Interviewer: The target is a domain of the bovine cation-independent mannose-6-phosphate receptor: LLCGVSDGKQRFDLSALARHSELEQNWEAVDGSQREAEKKHFFINICHRVLQTGQARGCPEDAAVCAVDKNGSKNLGRFISSPTREKGNIQLSYSDGDECGGGQKIITNITLMCKPGDLESAPVLTTSRADGCFYEFEWRTAAACVL

The starting antibody Fv, numbered sequentially along each chain, is: VH: QVQLVQSGAEVKKPGASVKVSCKAFGYTFTDYYLHWVRQAPGQGLEWVGWINPNSGRTNYAQKFKGRVTMTRDTSISTAYMELSRLRSDDTAVYYCARDEGYDYGFFDYWGQGTMVTVSS VL: DIQMTQSPSSVSASVGDRVTIACRASQSIRSYLNWYQQRPGKAPQLLIYAASSLQSGVPSRFSGSGSGTDFTLTINSLQPEDFATYYCQQSYRIPYTFGGGTKLEIK

This is the structural model for those sequences.
């Protein structure tokens, strides 16, 4: 598995976004459409499983994205595929998450978009499908810019 | 009023198993993780593991994996901890404790404790 | 596993005294540090969570401070009911671990 993509002329490397040490923090997003007591928190890593610390300490071991609320935690997808180029952006597709009905397993896509000079941004939830089987995040970051 | 009520004291021989119960009152049982913590006589506190009563998922401290099983029955708001292949150093008071929330993981309510004595 | 080191292991003090108990983690646990009081023959009771937040019903003479690896429980103006054993506990990651305890005895 690679944490980048190359098309022969341009090279992209997402490794700066990866969190490997329990002294670091997962990336985090909140579903702002929910009331405070029902809020779902998303813990996200790039090219690596989430760190099982803090509010994410109960996350499933191999989750690359984990949703946590008062009822527990869910695996929203694993890092088992390398990033790809999609319409000028970079996409990570995390798959093989927890079961979500009908024999399906949760998939999460993260679309990373180049934003020069910005390494302090965060992923934003853009899609949460009603059946609970699919999530999308967008992330504008300098890490997604050509090398 | 939140209350956790545990089963009574047990005396066991080495090699046996023990199953301790913890019945919850005064709150929605499935909304909070339930933990087990033990304390050997004159000693400190040791975390055994947790169960999420909503899903039934468990996590055990490595020391107890293979010997401990945590279960629950949501119809009677009761959690169970079973410890097998008992040895004399398993002699301890076993507490169940409610985890207030996923934020900071603190134990706001404890059961009264169940003494388990393992002796030949 | 995160080791929690408590000091002192015991302390003798008089009613009205101020006592400070230290707790050190083997790695940063940020503010995921809780304090419990245990009276003889009783279950532990929560005093402080998230390093410095006072649990409902706990007297204001108890306070907690610290972050990262070094934490302190302070008891101002000791009362007779404060003579007990105190434990710190980290909840930053599993397994949860406790300090070895500090026994507070009347002098």
């Amino acid at each position: 598995l690679l944490c980048g993509v190359s098309d022969g002329k341009q090279r992209f490397d997402l490794s700066a976004l990866a969190r490997h040490s329990e002294l670091e923090q997962n990336w985090e997003a909140v579903d702002g459409s929910q009331r405070e007591a029902e809020k779902k928190h998303f813990f996200i890593n790039i090219c690596h499983r989430v760190l099982q610390t803090g509010q994410a300490r109960g996350c499933p071991e191999d989750a690359a994205v984990c949703a946590v609320d008062k009822n527990g935690s869910k695996n929203l997808g694993r890092f088992i595929s390398s990033p790809t180029r999609e319409k000028g952006n970079i996409q990570l597709s995390y798959s093989d998450g927890d079961e979500c009905g009908g024999g399906q397993k949760i998939i999460t896509n993260i679309t990373l978009m180049c934003k020069p000079g910005d390494l302090e941004s965060a992923p934003v939830l853009t899609t949460s499908r009603a059946d609970g089987c699919f999530y999308e995040f967008e992330w504008r970051t300098a890490a997604a810019c050509v090398l | 009023q939140v209350q956790l009520v545990q089963s009574g004291a047990e005396v066991k021989k080495p090699g046996a198993s023990v199953k301790v119960s913890c019945k919850a009152f005064g709150y929605t049982f499935t909304d909070y993780y339930l933990h087990w913590v033990r304390q050997a006589p004159g000693q400190g506190l040791e975390w055994v593991g947790w169960i999420n009563p909503n899903s039934g998922r468990t996590n055990y401290a490595q020391k107890f994996k293979g010997r401990v099983t945590m279960t629950r029955d949501t119809s009677i708001s009761t959690a169970y901890m079973e410890l097998s292949r008992l040895r004399s150093d398993d002699t301890a008071v076993y507490y169940c404790a409610r985890d207030e929330g996923y934020d900071y993981g603190f134990f706001d309510y404890w059961g009264q404790g169940t003494m388990v004595t393992v002796s030949s | 596993d995160i080791q929690m080191t408590q000091s002192p292991s015991s302390v003798s003090a008089s009613v009205g005294d101020r006592v400070t108990i230290a707790c050190r983690a083997s790695q940063s646990i940020r503010s995921y540090l809780n304090w419990y009081q245990q009276r003889p023959g009783k279950a532990p009771q929560l005093l402080i969570y998230a390093a410095s937040s006072l649990q409902s019903g706990v007297p204001s003479r108890f306070s907690g401070s610290g972050s990262g690896t070094d934490f302190t429980l302070t008891i101002n103006s000791l009362q007779p009911e404060d003579f007990a054993t105190y434990y710190c506990q980290q909840s930053y990651r599993i397994p949860y671990t406790f300090g070895g305890g500090t026994k507070l005895e009347i002098k």

Designer: All structures and binding effects here are computed predictions, with no laboratory measurement behind them.

Interviewer: The first variant pairs VH D103S with VL R30S. What do the old residues touch, and how does it fare?

Designer: VH D103 hydrogen-bonds to target Q55 and, through its backbone, target R57. VL R30 lies against target Q25 and hydrogen-bonds to it. The variant scores far below the starting design, our incumbent. Its placement is too uncertain to read contacts, and neither edit can be singled out.

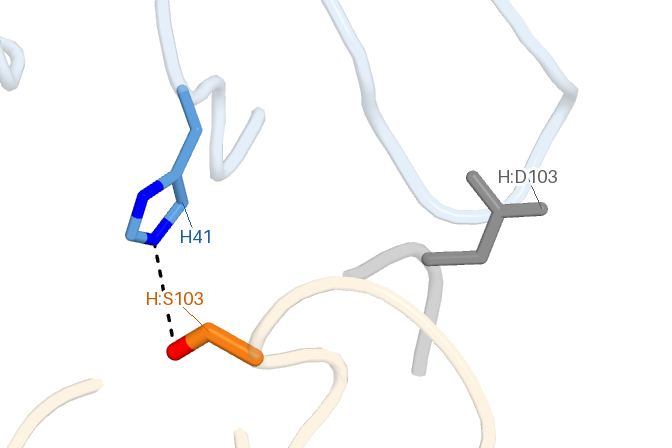
VH D103S near target H41, with the old binder overlaid on the new pose; old side chains are gray, new ones orange and target residues blue. The close-ups each come from a single predicted structure, whose polar contacts are dashed; the description keeps to bonds found in a majority of the models.

Interviewer: What about VH D103T with VL S28N?

Designer: The same aspartate changes, along with a serine that has no consistent target contact. The predicted loss is large, with no reliable binding geometry. Losing the aspartate's bond to target Q55 may matter in this version of the loop.

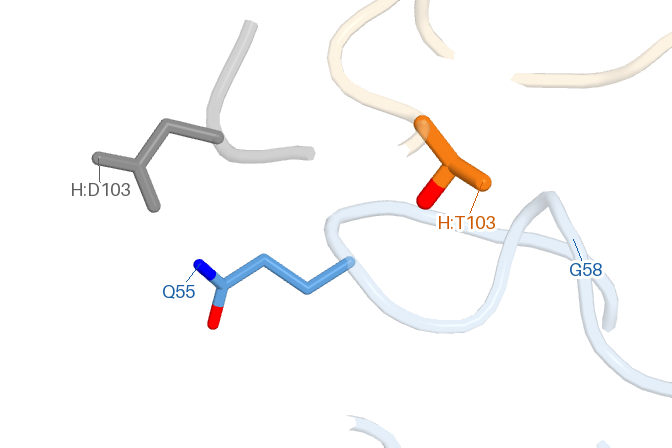
VH D103T near target Q55 and G58, with the old binder overlaid on the new pose.

Interviewer: And VH D103S with VL S91D?

Designer: Like VH D103, VL S91 hydrogen-bonds through its backbone to target R57. This variant is far inferior by the score. An acid near that arginine sounds attractive, but the uncertain pose cannot show whether they pair.

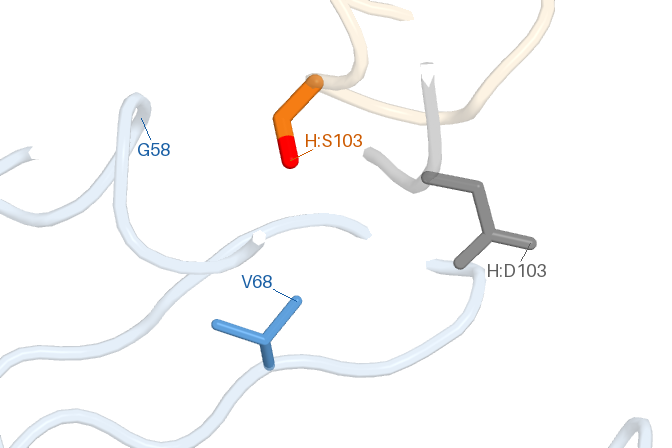
VH D103S near target G58 and V68, with the old binder overlaid on the new pose.

Interviewer: Suppose VH R57G joins VH D103S and VL R30S?

Designer: VH R57, in CDR-H2, forms a salt bridge with target D98, so side chains reaching target D98, Q55 and Q25 all change. This is predicted to destabilize the complex greatly. No dependable pose emerges to explain why.

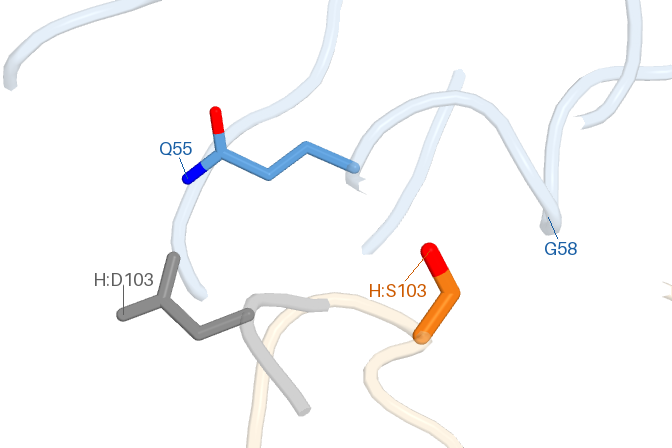
VH D103S near target Q55 and G58, with the old binder overlaid on the new pose.

Interviewer: How does VH R57G do with VL Q27R and S91D?

Designer: VL Q27 only grazes target E22, while the others make the bonds to target D98 and R57 just described. It is another large predicted loss with an unresolved pose, so the starting design remains the incumbent.

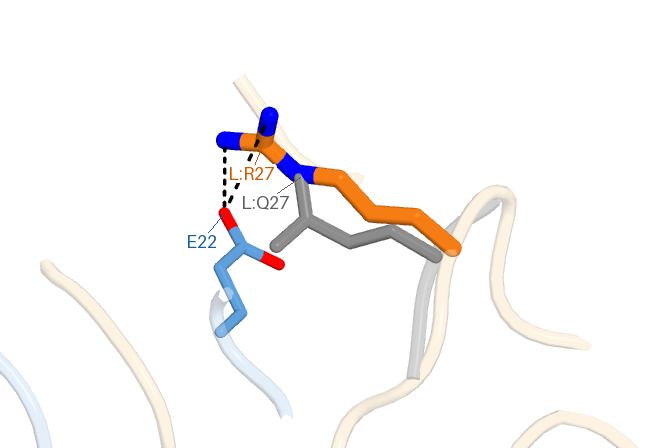
VL Q27R near target E22, with the old binder overlaid on the new pose.

Interviewer: What about VH D99E and G101W?

Designer: Both sit in CDR-H3, where D99 has no lasting contact and G101 just brushes target R57. The variant scores above the incumbent and replaces it. VH E99 forms a salt bridge with target R57. VH W101 rests against target R57 and G58, its backbone hydrogen-bonding to that arginine. Meanwhile, VH Y102 leaves target V68, and VH D103 loses its bond to target Q55. Glutamate's extra reach and tryptophan's broad ring plausibly outweigh those losses, though their contributions cannot be separated.

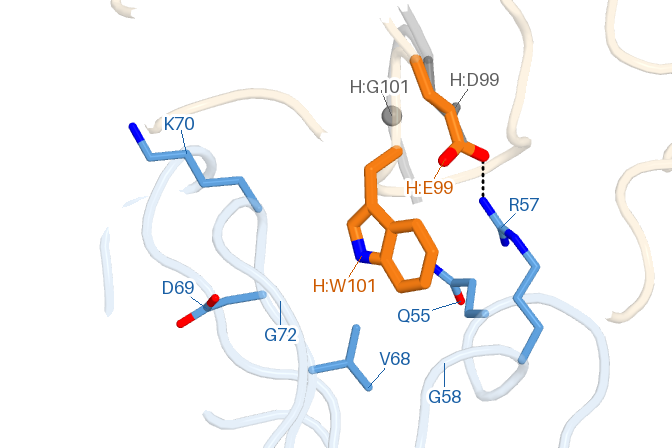
VH G101W and D99E with target Q55, R57, G58, V68, D69, K70 and G72.

Interviewer: From there, what do VH R57G, N59Y and E100P do?

Designer: Of these, only VH R57 engages the target, through its bridge to D98. The score is essentially unchanged, and the incumbent stays. None of the new residues makes steady contact. VH N54 gains a bond to target N71, VH W101 loses its backbone bond, and VH Y102 shifts from target D69 and K70 to F43 and Q55. The bridge seems dispensable here.

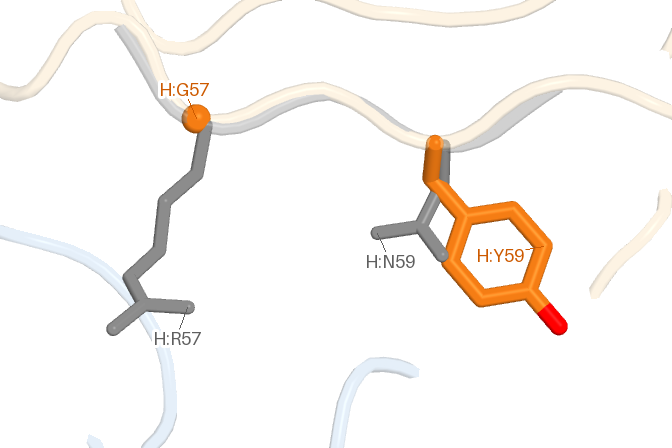
VH R57G and N59Y, with the old binder overlaid on the new pose and no target residue near enough to draw.

Interviewer: And VH D31Y with VL R30L and Y92H?

Designer: VH D31 skims target K70 and N71, and VL R30 now only grazes target Q25. VL Y92 covers target T53 and G54 and hydrogen-bonds to the backbones of target E22 and G54. The variant scores far below the incumbent and cannot be placed reliably. Replacing the well-connected tyrosine is a plausible cause, but it is not isolated.

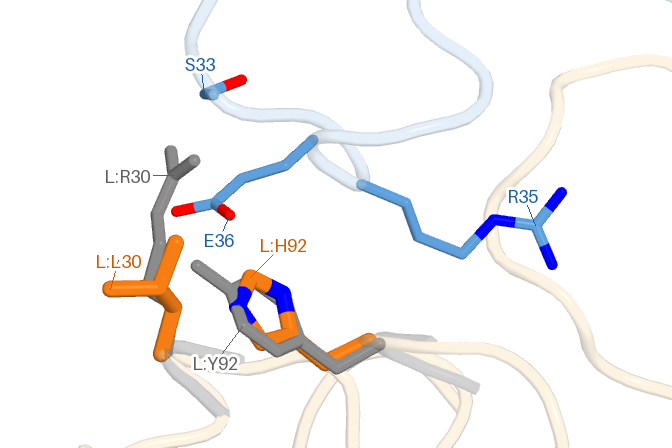
VL Y92H and R30L near target S33, R35 and E36, with the old binder overlaid on the new pose.

Interviewer: What happens with VH R57G, E100D and D103S plus VL R30S?

Designer: VH R57 bridges to target D98, and VH E100 has no stable contact. VH D103 now only brushes target Q55 and R57, as VL R30 does target Q25. The result is a predicted gain, and all four edits enter the incumbent. The backbone of VH S103 hydrogen-bonds to target Q55 and R57, while the other new residues make no steady contact. VH N52 and N54 bond to the backbone of target K70, although VH N52 loses its bond to target N71 and VH W101 its bond to target R57.

Three of these edits together scored far below the starting design. Perhaps VH E99 and W101 now anchor the loop enough to accommodate them, though VH E100D could also contribute.

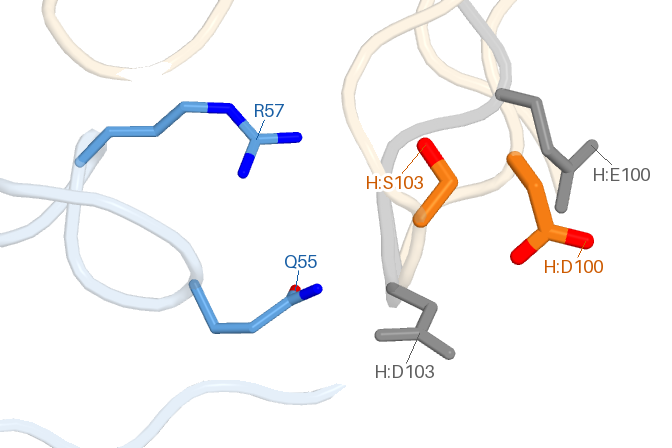
VH D103S and E100D with target Q55 and R57.

Interviewer: How about VL S28Y and A50K?

Designer: VL S28 lightly touches target L23, and VL A50 has no regular partner on the target. The pair is predicted to destabilize the complex severely and is dropped. No trustworthy pose remains, so added bulk or charge is only a guess at the cause.

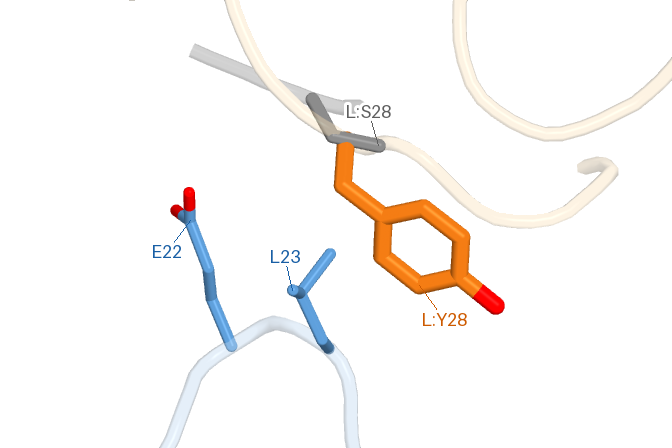
VL S28Y with target E22 and L23.

Interviewer: And VH N59R with VL S30R and R93K?

Designer: VH N59 and VL S30 lack steady contacts, while VL R93 lies against target E22 and T53, forming a salt bridge with the glutamate. The variant is slightly superior by the score and becomes the incumbent. VH R59 hydrogen-bonds to the backbone of target G58, the restored VL R30 regains target Q25, and VL K93 keeps its predecessor's contacts. The reach of the new arginines may explain the small gain.

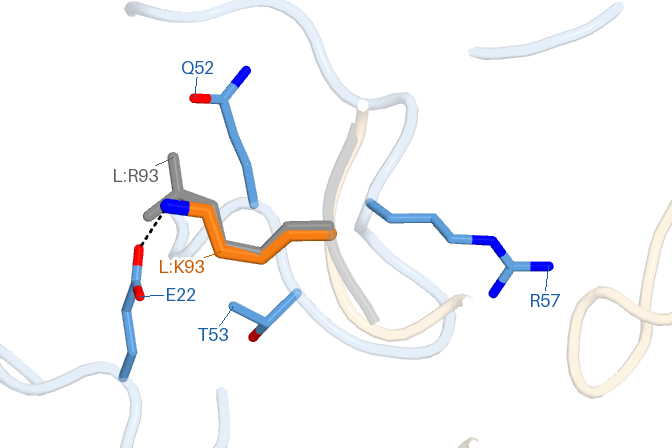
VL R93K with target E22, Q52, T53 and R57.

Interviewer: What about VH K65Q and D100P with VL Y92W?

Designer: Neither VH K65, in the framework, nor VH D100 engages the target. VL Y92 still holds target E22, T53 and G54. The variant scores about level, so the incumbent stands. Tryptophan keeps the contacts with target T53 and G54 but loses the bond to target E22. VL R30 trades its bond to target Q25 for the backbones of target L23 and E24. A large aromatic face may matter more at VL 92 than the hydroxyl.

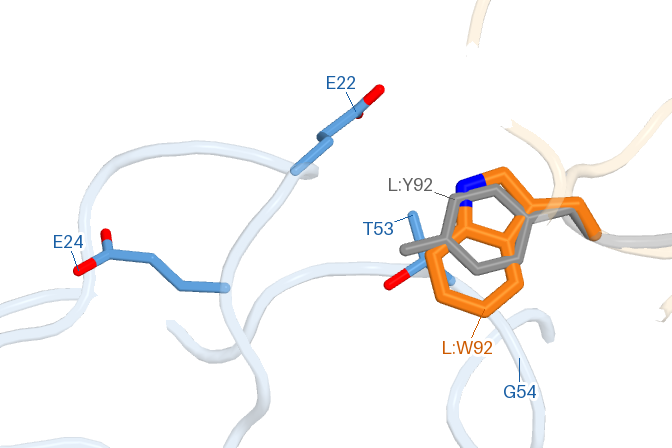
VL Y92W with target E22, E24, T53 and G54.

Interviewer: How do VH N52E and VL K93R fare?

Designer: VH N52 bonds to the backbone of target K70 and leans on target N71, while VL K93 meets target E22 and T53. There is little predicted change, and neither edit is kept. VH E52 sits against target N71 and G72, and VL R93 preserves the salt bridge. Elsewhere, VH N54 gains a hydrogen bond while VH S55, VL Q27 and VL R30 lose theirs. Either positive side chain seems to suit target E22.

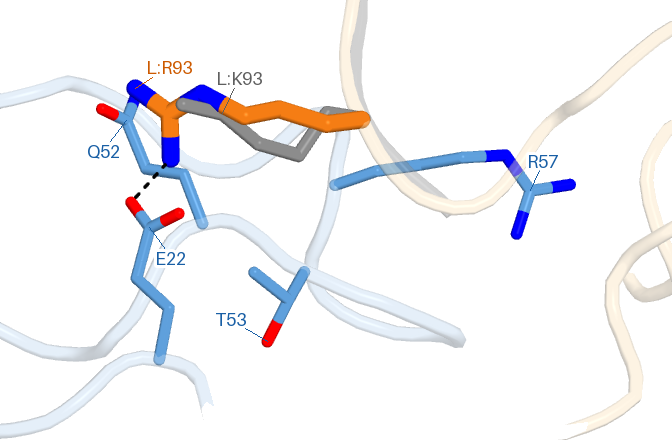
VL K93R with target E22, Q52, T53 and R57.

Interviewer: And VH Y102H alone?

Designer: VH Y102 hydrogen-bonds to target H41 and nestles against target H41 and Q55. The edit brings a large predicted loss and is discarded. Histidine merely grazes target Q55, and the CDR-H2 bonds shift from target K70 to N71. This loss belongs to a single edit, probably because the smaller ring cannot match tyrosine's reach and packing.

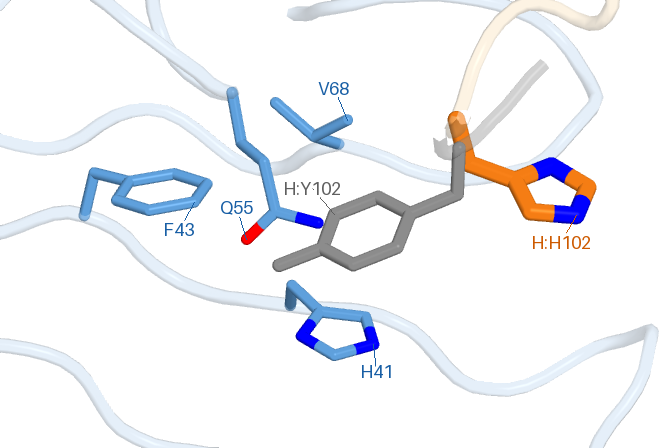
VH Y102H with target H41, F43, Q55 and V68.

Interviewer: Which design is best overall?

Designer: The incumbent carrying VH R57G, N59R, D99E, E100D, G101W and D103S with VL R93K. It scores far above the start and has a confidently predicted interface: VH: QVQLVQSGAEVKKPGASVKVSCKAFGYTFTDYYLHWVRQAPGQGLEWVGWINPNSGGTRYAQKFKGRVTMTRDTSISTAYMELSRLRSDDTAVYYCAREDWYSYGFFDYWGQGTMVTVSS VL: DIQMTQSPSSVSASVGDRVTIACRASQSIRSYLNWYQQRPGKAPQLLIYAASSLQSGVPSRFSGSGSGTDFTLTINSLQPEDFATYYCQQSYKIPYTFGGGTKLEIK

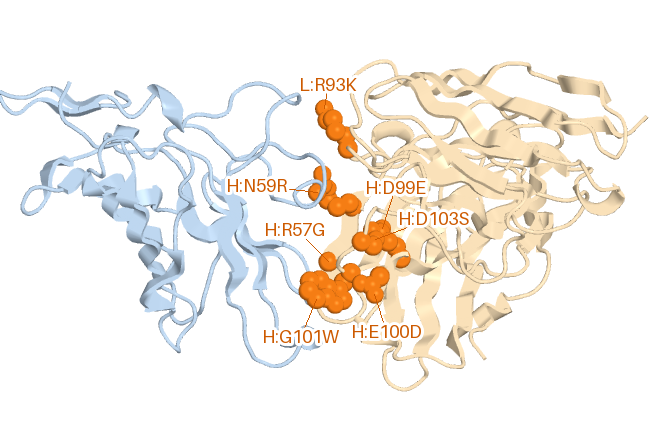
The final complex, with the target pale blue, the binder pale orange and side chains that differ from the start as orange spheres.

Interviewer: What does this target want from a binder?

Designer: The predictions favor surrounding target R57 with a glutamate at VH 99, a tyrosine at VL 96 and backbone hydrogen bonds from VH S103 and VL S91. They also favor large aromatics: VH W101 against target H41 and V68 through K70, VH Y102 against target H41 and Q55, and tyrosine or tryptophan at VL 92 over target T53 and G54.

Around these, the models favor lysine or arginine at VL 93 for target E22, and polar CDR-H2 residues for target K70 and N71. Arginines at VH 59 and VL 30 may add a little by reaching target G58 and Q25.

The clearest thing to avoid is histidine at VH 102. VL S91D, Y92H, S28Y and A50K appear only in large predicted losses, but always alongside other edits. Serine at VH 103 is favored only with the remodelled CDR-H3, so judge it together with its neighbors.